Antibody substitutions against a Chryseobacterium ABC transporter permease

Target, the permease or possibly one domain of it: MELKEENLINIHHFLPHREPMLMVDYILELTPEKVVTSFEIKADNIFVHNNQFVEAGLIEHSAQTSSSILGQSFFANPESNTKVIGFITNIKKIEIFGLPEAGNKIFSKASLISKYENICQIFCETFLDEKLLIRTEISLFIQEVK

Starting antibody Fv: VH: QVQLQQSGPGLVKPSGTLSLTCAVSGAIDDEFTIYSWVRQSPGRGLEWIGGIYPDGTTKYSPSLKSRVTMSVDQPKNQFSLHLTSVTAADTAVYYCARRELMLSYWGQGTLVTVSS VL: DIQLTQSPSSLSVSVGDRVTITCRASQANSERLAWYQQKPGKAPKLLLYAADTLKSGVPSRFSGSGSGTDFTLTISSLQPEDFATYYCQHNGFRLFFGGGTKVEIK

The predicted pose of the binder on its target:
Amino acid sequence: MELKEENLINIHHFLPHREPMLMVDYILELTPEKVVTSFEIKADNIFVHNNQFVEAGLIEHSAQTSSSILGQSFFANPESNTKVIGFITNIKKIEIFGLPEAGNKIFSKASLISKYENICQIFCETFLDEKLLIRTEISLFIQEVK
Amino acid sequence: QVQLQQSGPGLVKPSGTLSLTCAVSGAIDDEFTIYSWVRQSPGRGLEWIGGIYPDGTTKYSPSLKSRVTMSVDQPKNQFSLHLTSVTAADTAVYYCARRELMLSYWGQGTLVTVSS
Amino acid sequence: DIQLTQSPSSLSVSVGDRVTITCRASQANSERLAWYQQKPGKAPKLLLYAADTLKSGVPSRFSGSGSGTDFTLTISSLQPEDFATYYCQHNGFRLFFGGGTKVEIK
Repeated sequence: MELKEENLINIHHFLPHREPMLMVDYILELTPEKVVTSFEIKADNIFVHNNQFVEAGLIEHSAQTSSSILGQSFFANPESNTKVIGFITNIKKIEIFGLPEAGNKIFSKASLISKYENICQIFCETFLDEKLLIRTEISLFIQEVK
Repeated sequence: QVQLQQSGPGLVKPSGTLSLTCAVSGAIDDEFTIYSWVRQSPGRGLEWIGGIYPDGTTKYSPSLKSRVTMSVDQPKNQFSLHLTSVTAADTAVYYCARRELMLSYWGQGTLVTVSS
Repeated sequence: DIQLTQSPSSLSVSVGDRVTITCRASQANSERLAWYQQKPGKAPKLLLYAADTLKSGVPSRFSGSGSGTDFTLTISSLQPEDFATYYCQHNGFRLFFGGGTKVEIK
């Protein structure tokens, strides 16, 4: 099901997270297999220490970006009685090349590597401008619930 | 850097089909890149027509969707625009562009005149 | 769809002037706004993205600000090469452009 062209990009339609744990602001691009997100790191963010968004923050942001691919069913058909939730089962191949600071805006690109039964493998990279900060592979277990 | 070179006829008759091709100096293989078309008519600003991913997935402007077709030829590093049933209102400078997050790479522009 | 209203539609200014151009979006979608400069006969050139982030190589006299629905492009001290038309653009699922602001020599 394709995303409607007249979307209102409301991250709350794609992720269950809320402040202070919400680490994605907007979805910039979305297809059945890809998502691009953005996030502004505020000085009062829970993962900011000494003006720096630490490794745990980047990992959480990557996980939330990857999980937002699942939210397509809510956005494309918000009237559906079927809800989909994703559980992160593991995060592997974590490579961190740098940490951003408070005030920085970061952009993430995530793509579906594979889907087999209820398991999705997702590749995610996060950038500050053109500099790669983190690269991950994330496994999600998908569960339909009412 | 990536360079985009446009080709195609600059004169199209009413009711005809406008056809343009954009050659990309690099490979068309980045799954997050959208190969886009934008036009600019006299007295009007810039108007997004649509875009195509390397895998052939398209996004079209709702106002043009019924008349527009885009294609990508990965082996030739080219992508194309077709706009059918043209009228004088389709007279514009047409640009191809490459989008990752923003339209950072643009073709040189092709003036297409719709005239009998 | 998001509609972008730029104001003013044109400005007559002198070298050295501070120039401010506004862009109003019909819906709140901050951080998705880009600014382009276009000179006659040329394709648009990206200046800023994400409302306030300068593209590499763009002079620091250009700055952007705003969030929600109200955005501005500022040129702190206009240079001769800055006479051009400026467009705001919403950078989301679909691309929407403002009507443009022509900056002309007085």

The site spans strands carrying greasy residues (L28, V36, F107, F127) and lysines (K34, K105, K109), plus acidic loops around E5 and D129. Antibody residues are prefixed H: (heavy) or L: (light) and numbered sequentially along each chain, while target residues have no prefix. Every structure and outcome here is computed, not measured. The parent is the best design so far.

1. Q: L:K55, in CDR-L2, has no steady target contact. How is binding predicted to respond to L:K55->A? A: It is essentially unchanged. Alanine makes no steady contact either, so the lysine seems dispensable in this pose.

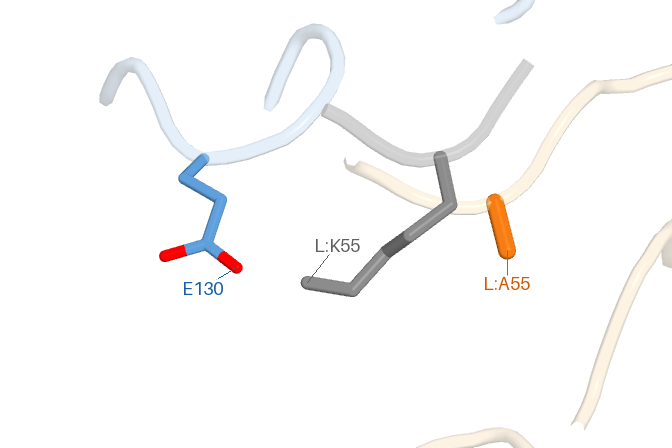
L:K55->A near target E130, with the old side chain gray, the new one orange and the target blue. These views use one predicted model apiece and draw its polar contacts as dashes; a bond that most other predictions lack is treated as absent in the text.

2. Q: Framework residue L:Y49 lies against F107 and hydrogen-bonds to D129. Is L:Y49->F predicted to bind more strongly? A: No, it appears comparable. The ring still meets F107, and the lost hydroxyl bond apparently matters little.

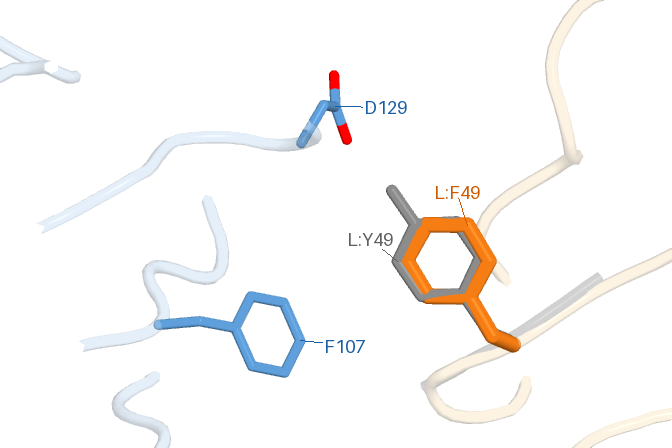
L:Y49->F with target F107 and D129.

3. Q: L:S30 grazes Y26, L:R32 rests on L28, L:Y49 meets F107 and D129, and the L:A50 backbone bonds to K105. Would L:S30->G, L:R32->I, L:Y49->F and L:A50->G together help or hurt predicted binding? A: Neither, really. Isoleucine covers L28, phenylalanine leans on D129, and the glycines preserve the old contacts, which may explain the tie. The starting design remains the parent.

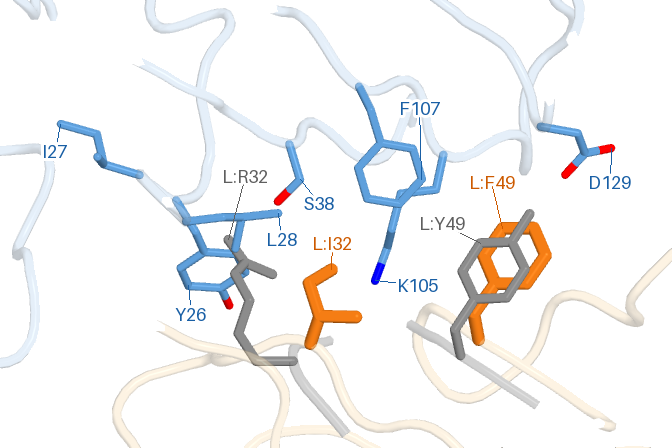
L:R32->I and L:Y49->F amid target residues including L28, F107 and D129.

4. Q: H:Y53, in CDR-H2, hydrogen-bonds to E29 and touches T31 and K34. Is H:Y53->D a predicted improvement or regression? A: An improvement, and the new parent. Aspartate has no steady contact, but the pose shifts. H:D30 and H:E100 form salt bridges with K109 and H:L101 reaches V36, while the H:K59 bridge to E29 is among the losses. The gain probably comes from this reseating.

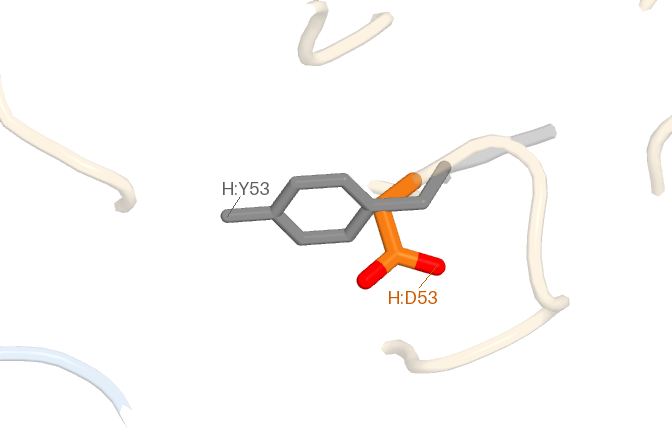
H:Y53->D, with the old binder laid onto the new pose and no target residue close enough to draw.

5. Q: H:F32, in CDR-H1, nestles among K34, V36, K109 and S111. Does H:F32->N at least match the parent's predicted binding? A: No, it falls far short, and the complex cannot be modelled with confidence. A small polar amide is probably a poor substitute for a ring covering valine and the lysines' hydrocarbon stems.

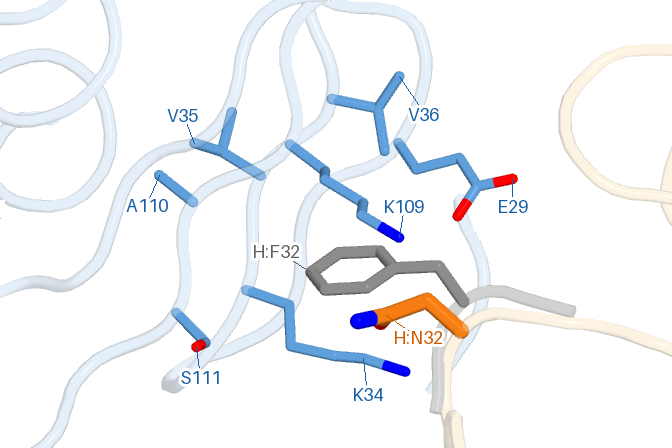
H:F32->N laid onto the parent's pose, with target residues including K34, V36 and K109.

6. Q: L:S56, in CDR-L2, sits against D129 and bonds to it through the backbone. With L:S56->P, would the modelled antibody hold on more firmly? A: No, much less firmly. Proline only brushes D129 and E130, and H:M102, H:L103 and H:Y105 lose contacts too. Proline has no backbone NH to donate, which likely loosens the hold on this acidic loop.

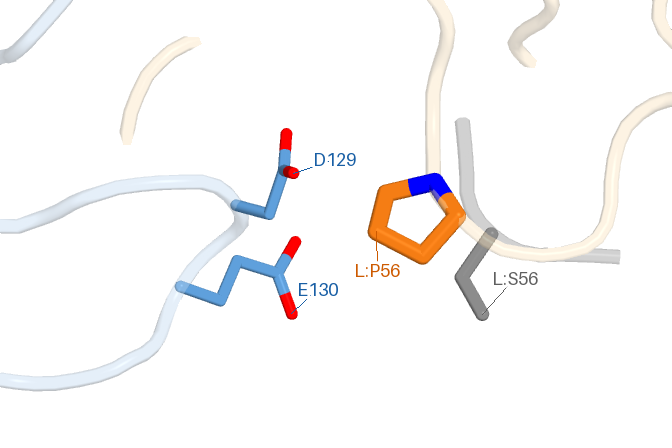
L:S56->P near target D129 and E130, with the old binder laid onto the new pose.

7. Q: L:R32, in CDR-L1, now hydrogen-bonds to the L28 backbone. What is the predicted outcome of L:R32->K? A: Improved binding, so it is carried forward. Lysine keeps the bond and also packs against L28, while H:F32 regains a contact with A110. The slimmer side chain may settle more closely while still offering a donor.

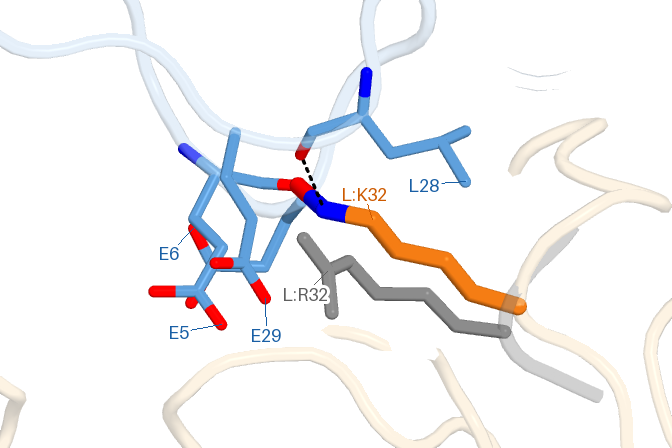
L:R32->K with target E5, E6, L28 and E29.

8. Q: L:F93, in CDR-L3, bonds to E5 through its backbone. Is L:F93->W predicted to bind more strongly? A: No, about equally, and the parent stays. Tryptophan keeps the bond and adds packing on E5, so extra ring surface seems to earn little here.

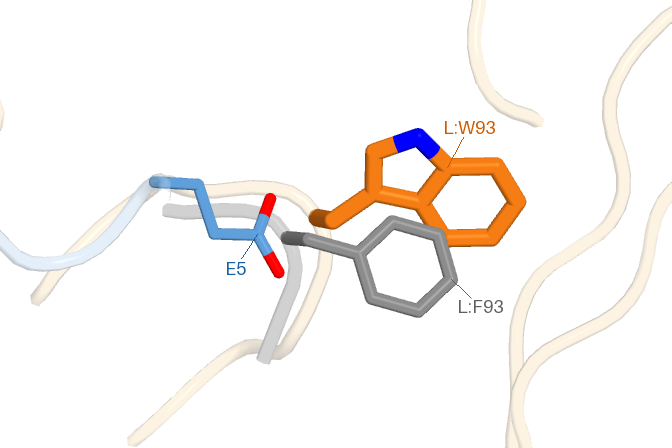
L:F93->W with target E5.

9. Q: H:E31 contacts K34 and S111, H:E100 pairs with K109, L:Y49 meets F107 and D129, and L:R94 has no steady partner. Would H:E31->D, H:E100->F, L:Y49->W and L:R94->Y help or hurt predicted binding? A: Hurt, badly. Aspartate keeps only the backbone bond to K34, and phenylalanine trades the K109 salt bridge for packing. Tryptophan leaves D129 for K105 and F107, while the new tyrosine finds no partner. H:L101 also slips off K109 and F127. The losses may add up, but none can be singled out.

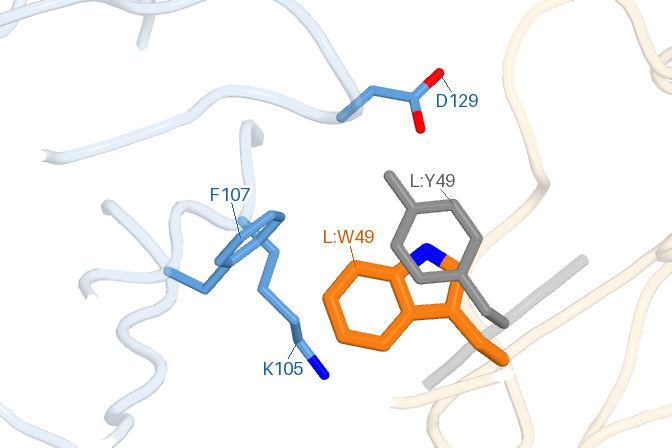
L:Y49->W with target K105, F107 and D129.

10. Q: H:F32 touches K34, V36, K109, A110 and S111. Is H:F32->Y a predicted improvement or regression? A: A large regression, with no reliable docking. Taken with the asparagine result, this suggests a snug, nonpolar spot that cannot accommodate even an added hydroxyl.

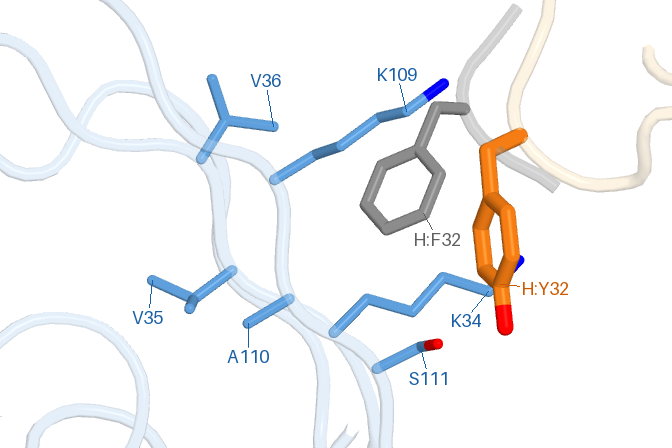
H:F32->Y laid onto the parent's pose, with target residues including V36, K109 and A110.

11. Q: H:E100 pairs with K109, H:L101 covers V36, K109 and F127, L:K55 now pairs with E130, and L:F93 bonds to E5. Do H:E100->W, H:L101->G, L:K55->H and L:F93->H together reach the parent's predicted level? A: No, they fall far below it. Tryptophan spreads over F107, K109 and F127, and L:H93 keeps the E5 bond. However, both salt bridges go, and glycine merely skims F107. Losing leucine's hydrophobic bulk is a plausible cause, though it is not isolated.

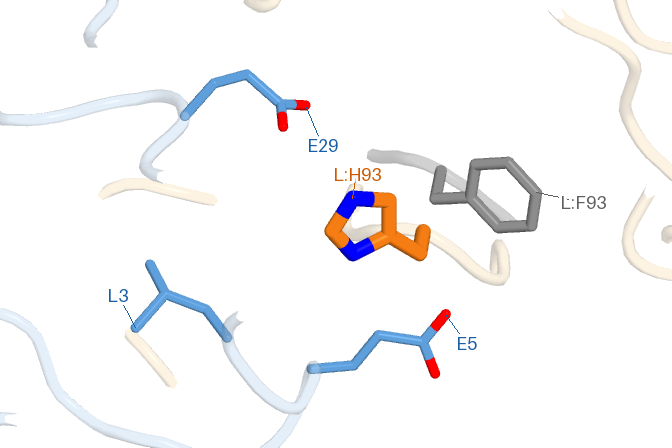
L:F93->H with target L3, E5 and E29.

12. Q: L:E31, in CDR-L1, lies against Y26 and L28, bonds to S38 and forms a salt bridge with K105. Would L:E31->F give a firmer predicted hold? A: No, a far weaker one. The ring still touches Y26 and L28 but loses both polar links, and L:A50 stops packing on K105. The carboxylate is probably what suits this spot.

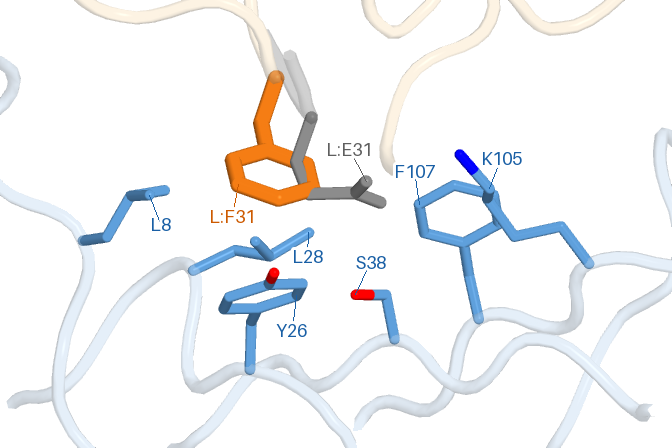
L:E31->F with target residues including Y26, L28, S38 and K105.

13. Q: H:D29 grazes K109, H:L103 rests on D129 and E130, L:N29 skims E6 to L8, and L:S56 bonds twice to D129. What is predicted for H:D29->Q, H:L103->N, L:N29->H and L:S56->R? A: Severely impaired binding. Glutamine has no steady contact, asparagine bonds to E130, and histidine stays peripheral. Arginine loses both D129 bonds despite its complementary charge, and the H:E100 bridge to K109 breaks. The loss at D129 echoes the proline design, but blame may be shared.

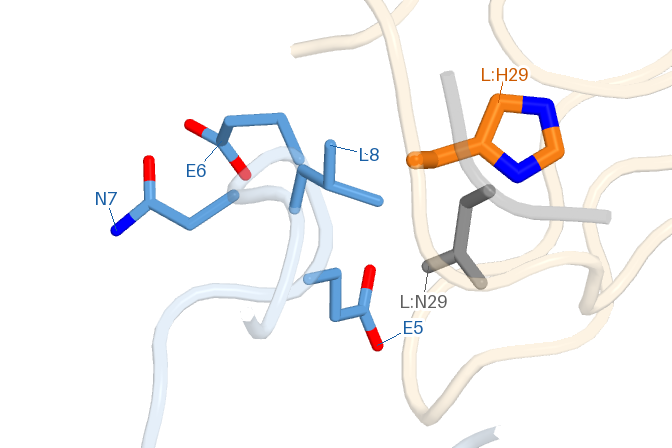
L:N29->H near target E5 to L8, with the old binder laid onto the new pose.

14. Q: H:D53 and L:S30 lack steady contacts, H:E100 pairs with K109, and L:F93 bonds to E5. Are H:D53->Y, H:E100->H, L:S30->P and L:F93->M together predicted to bind more strongly? A: Yes, and all four are kept. Histidine hydrogen-bonds to K109 and packs on it and F127. Proline brushes L8, methionine retains the E5 backbone bond, and the restored tyrosine makes no steady contact. Histidine's mix of polar and ring contacts may help, though no design tests it alone.

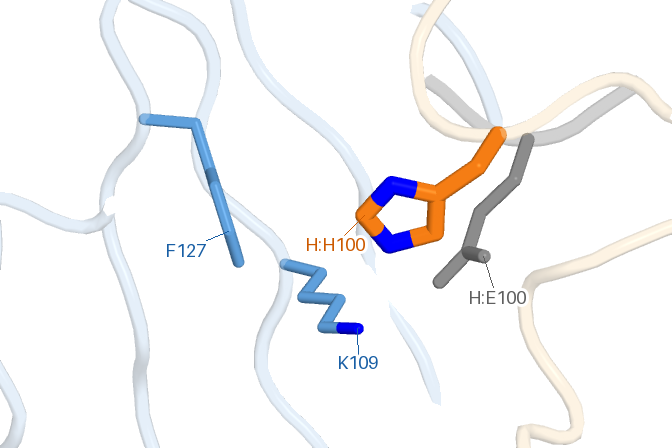
H:E100->H with target K109 and F127.

Design 14 is the overall best, predicted to bind far better than the start. With H:Y53 restored, its net substitutions are H:E100->H, L:S30->P, L:R32->K and L:F93->M.

Final sequence: VH: QVQLQQSGPGLVKPSGTLSLTCAVSGAIDDEFTIYSWVRQSPGRGLEWIGGIYPDGTTKYSPSLKSRVTMSVDQPKNQFSLHLTSVTAADTAVYYCARRHLMLSYWGQGTLVTVSS VL: DIQLTQSPSSLSVSVGDRVTITCRASQANPEKLAWYQQKPGKAPKLLLYAADTLKSGVPSRFSGSGSGTDFTLTISSLQPEDFATYYCQHNGMRLFFGGGTKVEIK

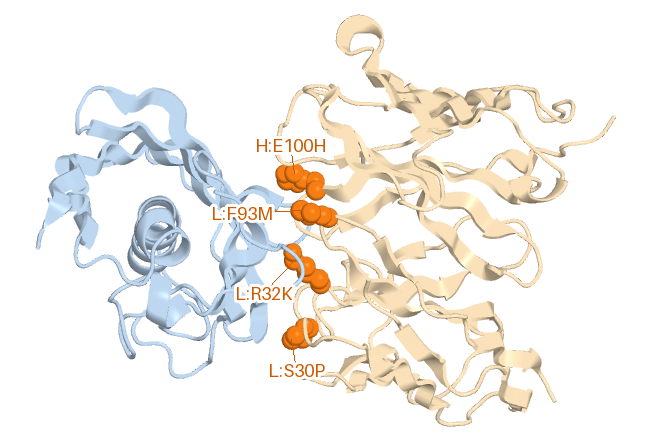
The final complex, with the target pale blue, the binder pale orange and side chains that differ from the start as orange spheres.

The predictions favor nonpolar cover for the strands: phenylalanine at H:32 over V36 and the neighboring lysines, and probably leucine at H:101 over V36, F107 and F127. The target's lysines suit polar partners, with L:E31 facing K105, and H:D30 and a histidine or glutamate at H:100 facing K109. They also favor lysine at L:32 against L28 and serine at L:56 bonding to D129. L:93, which binds through its backbone, appears more tolerant.

The substitutions to avoid, by these predictions, are asparagine or tyrosine at H:32, proline at L:56 and phenylalanine at L:31. Large aromatics at H:100, glycine at H:101 and arginine at L:56 are suspect, but appear only in combinations.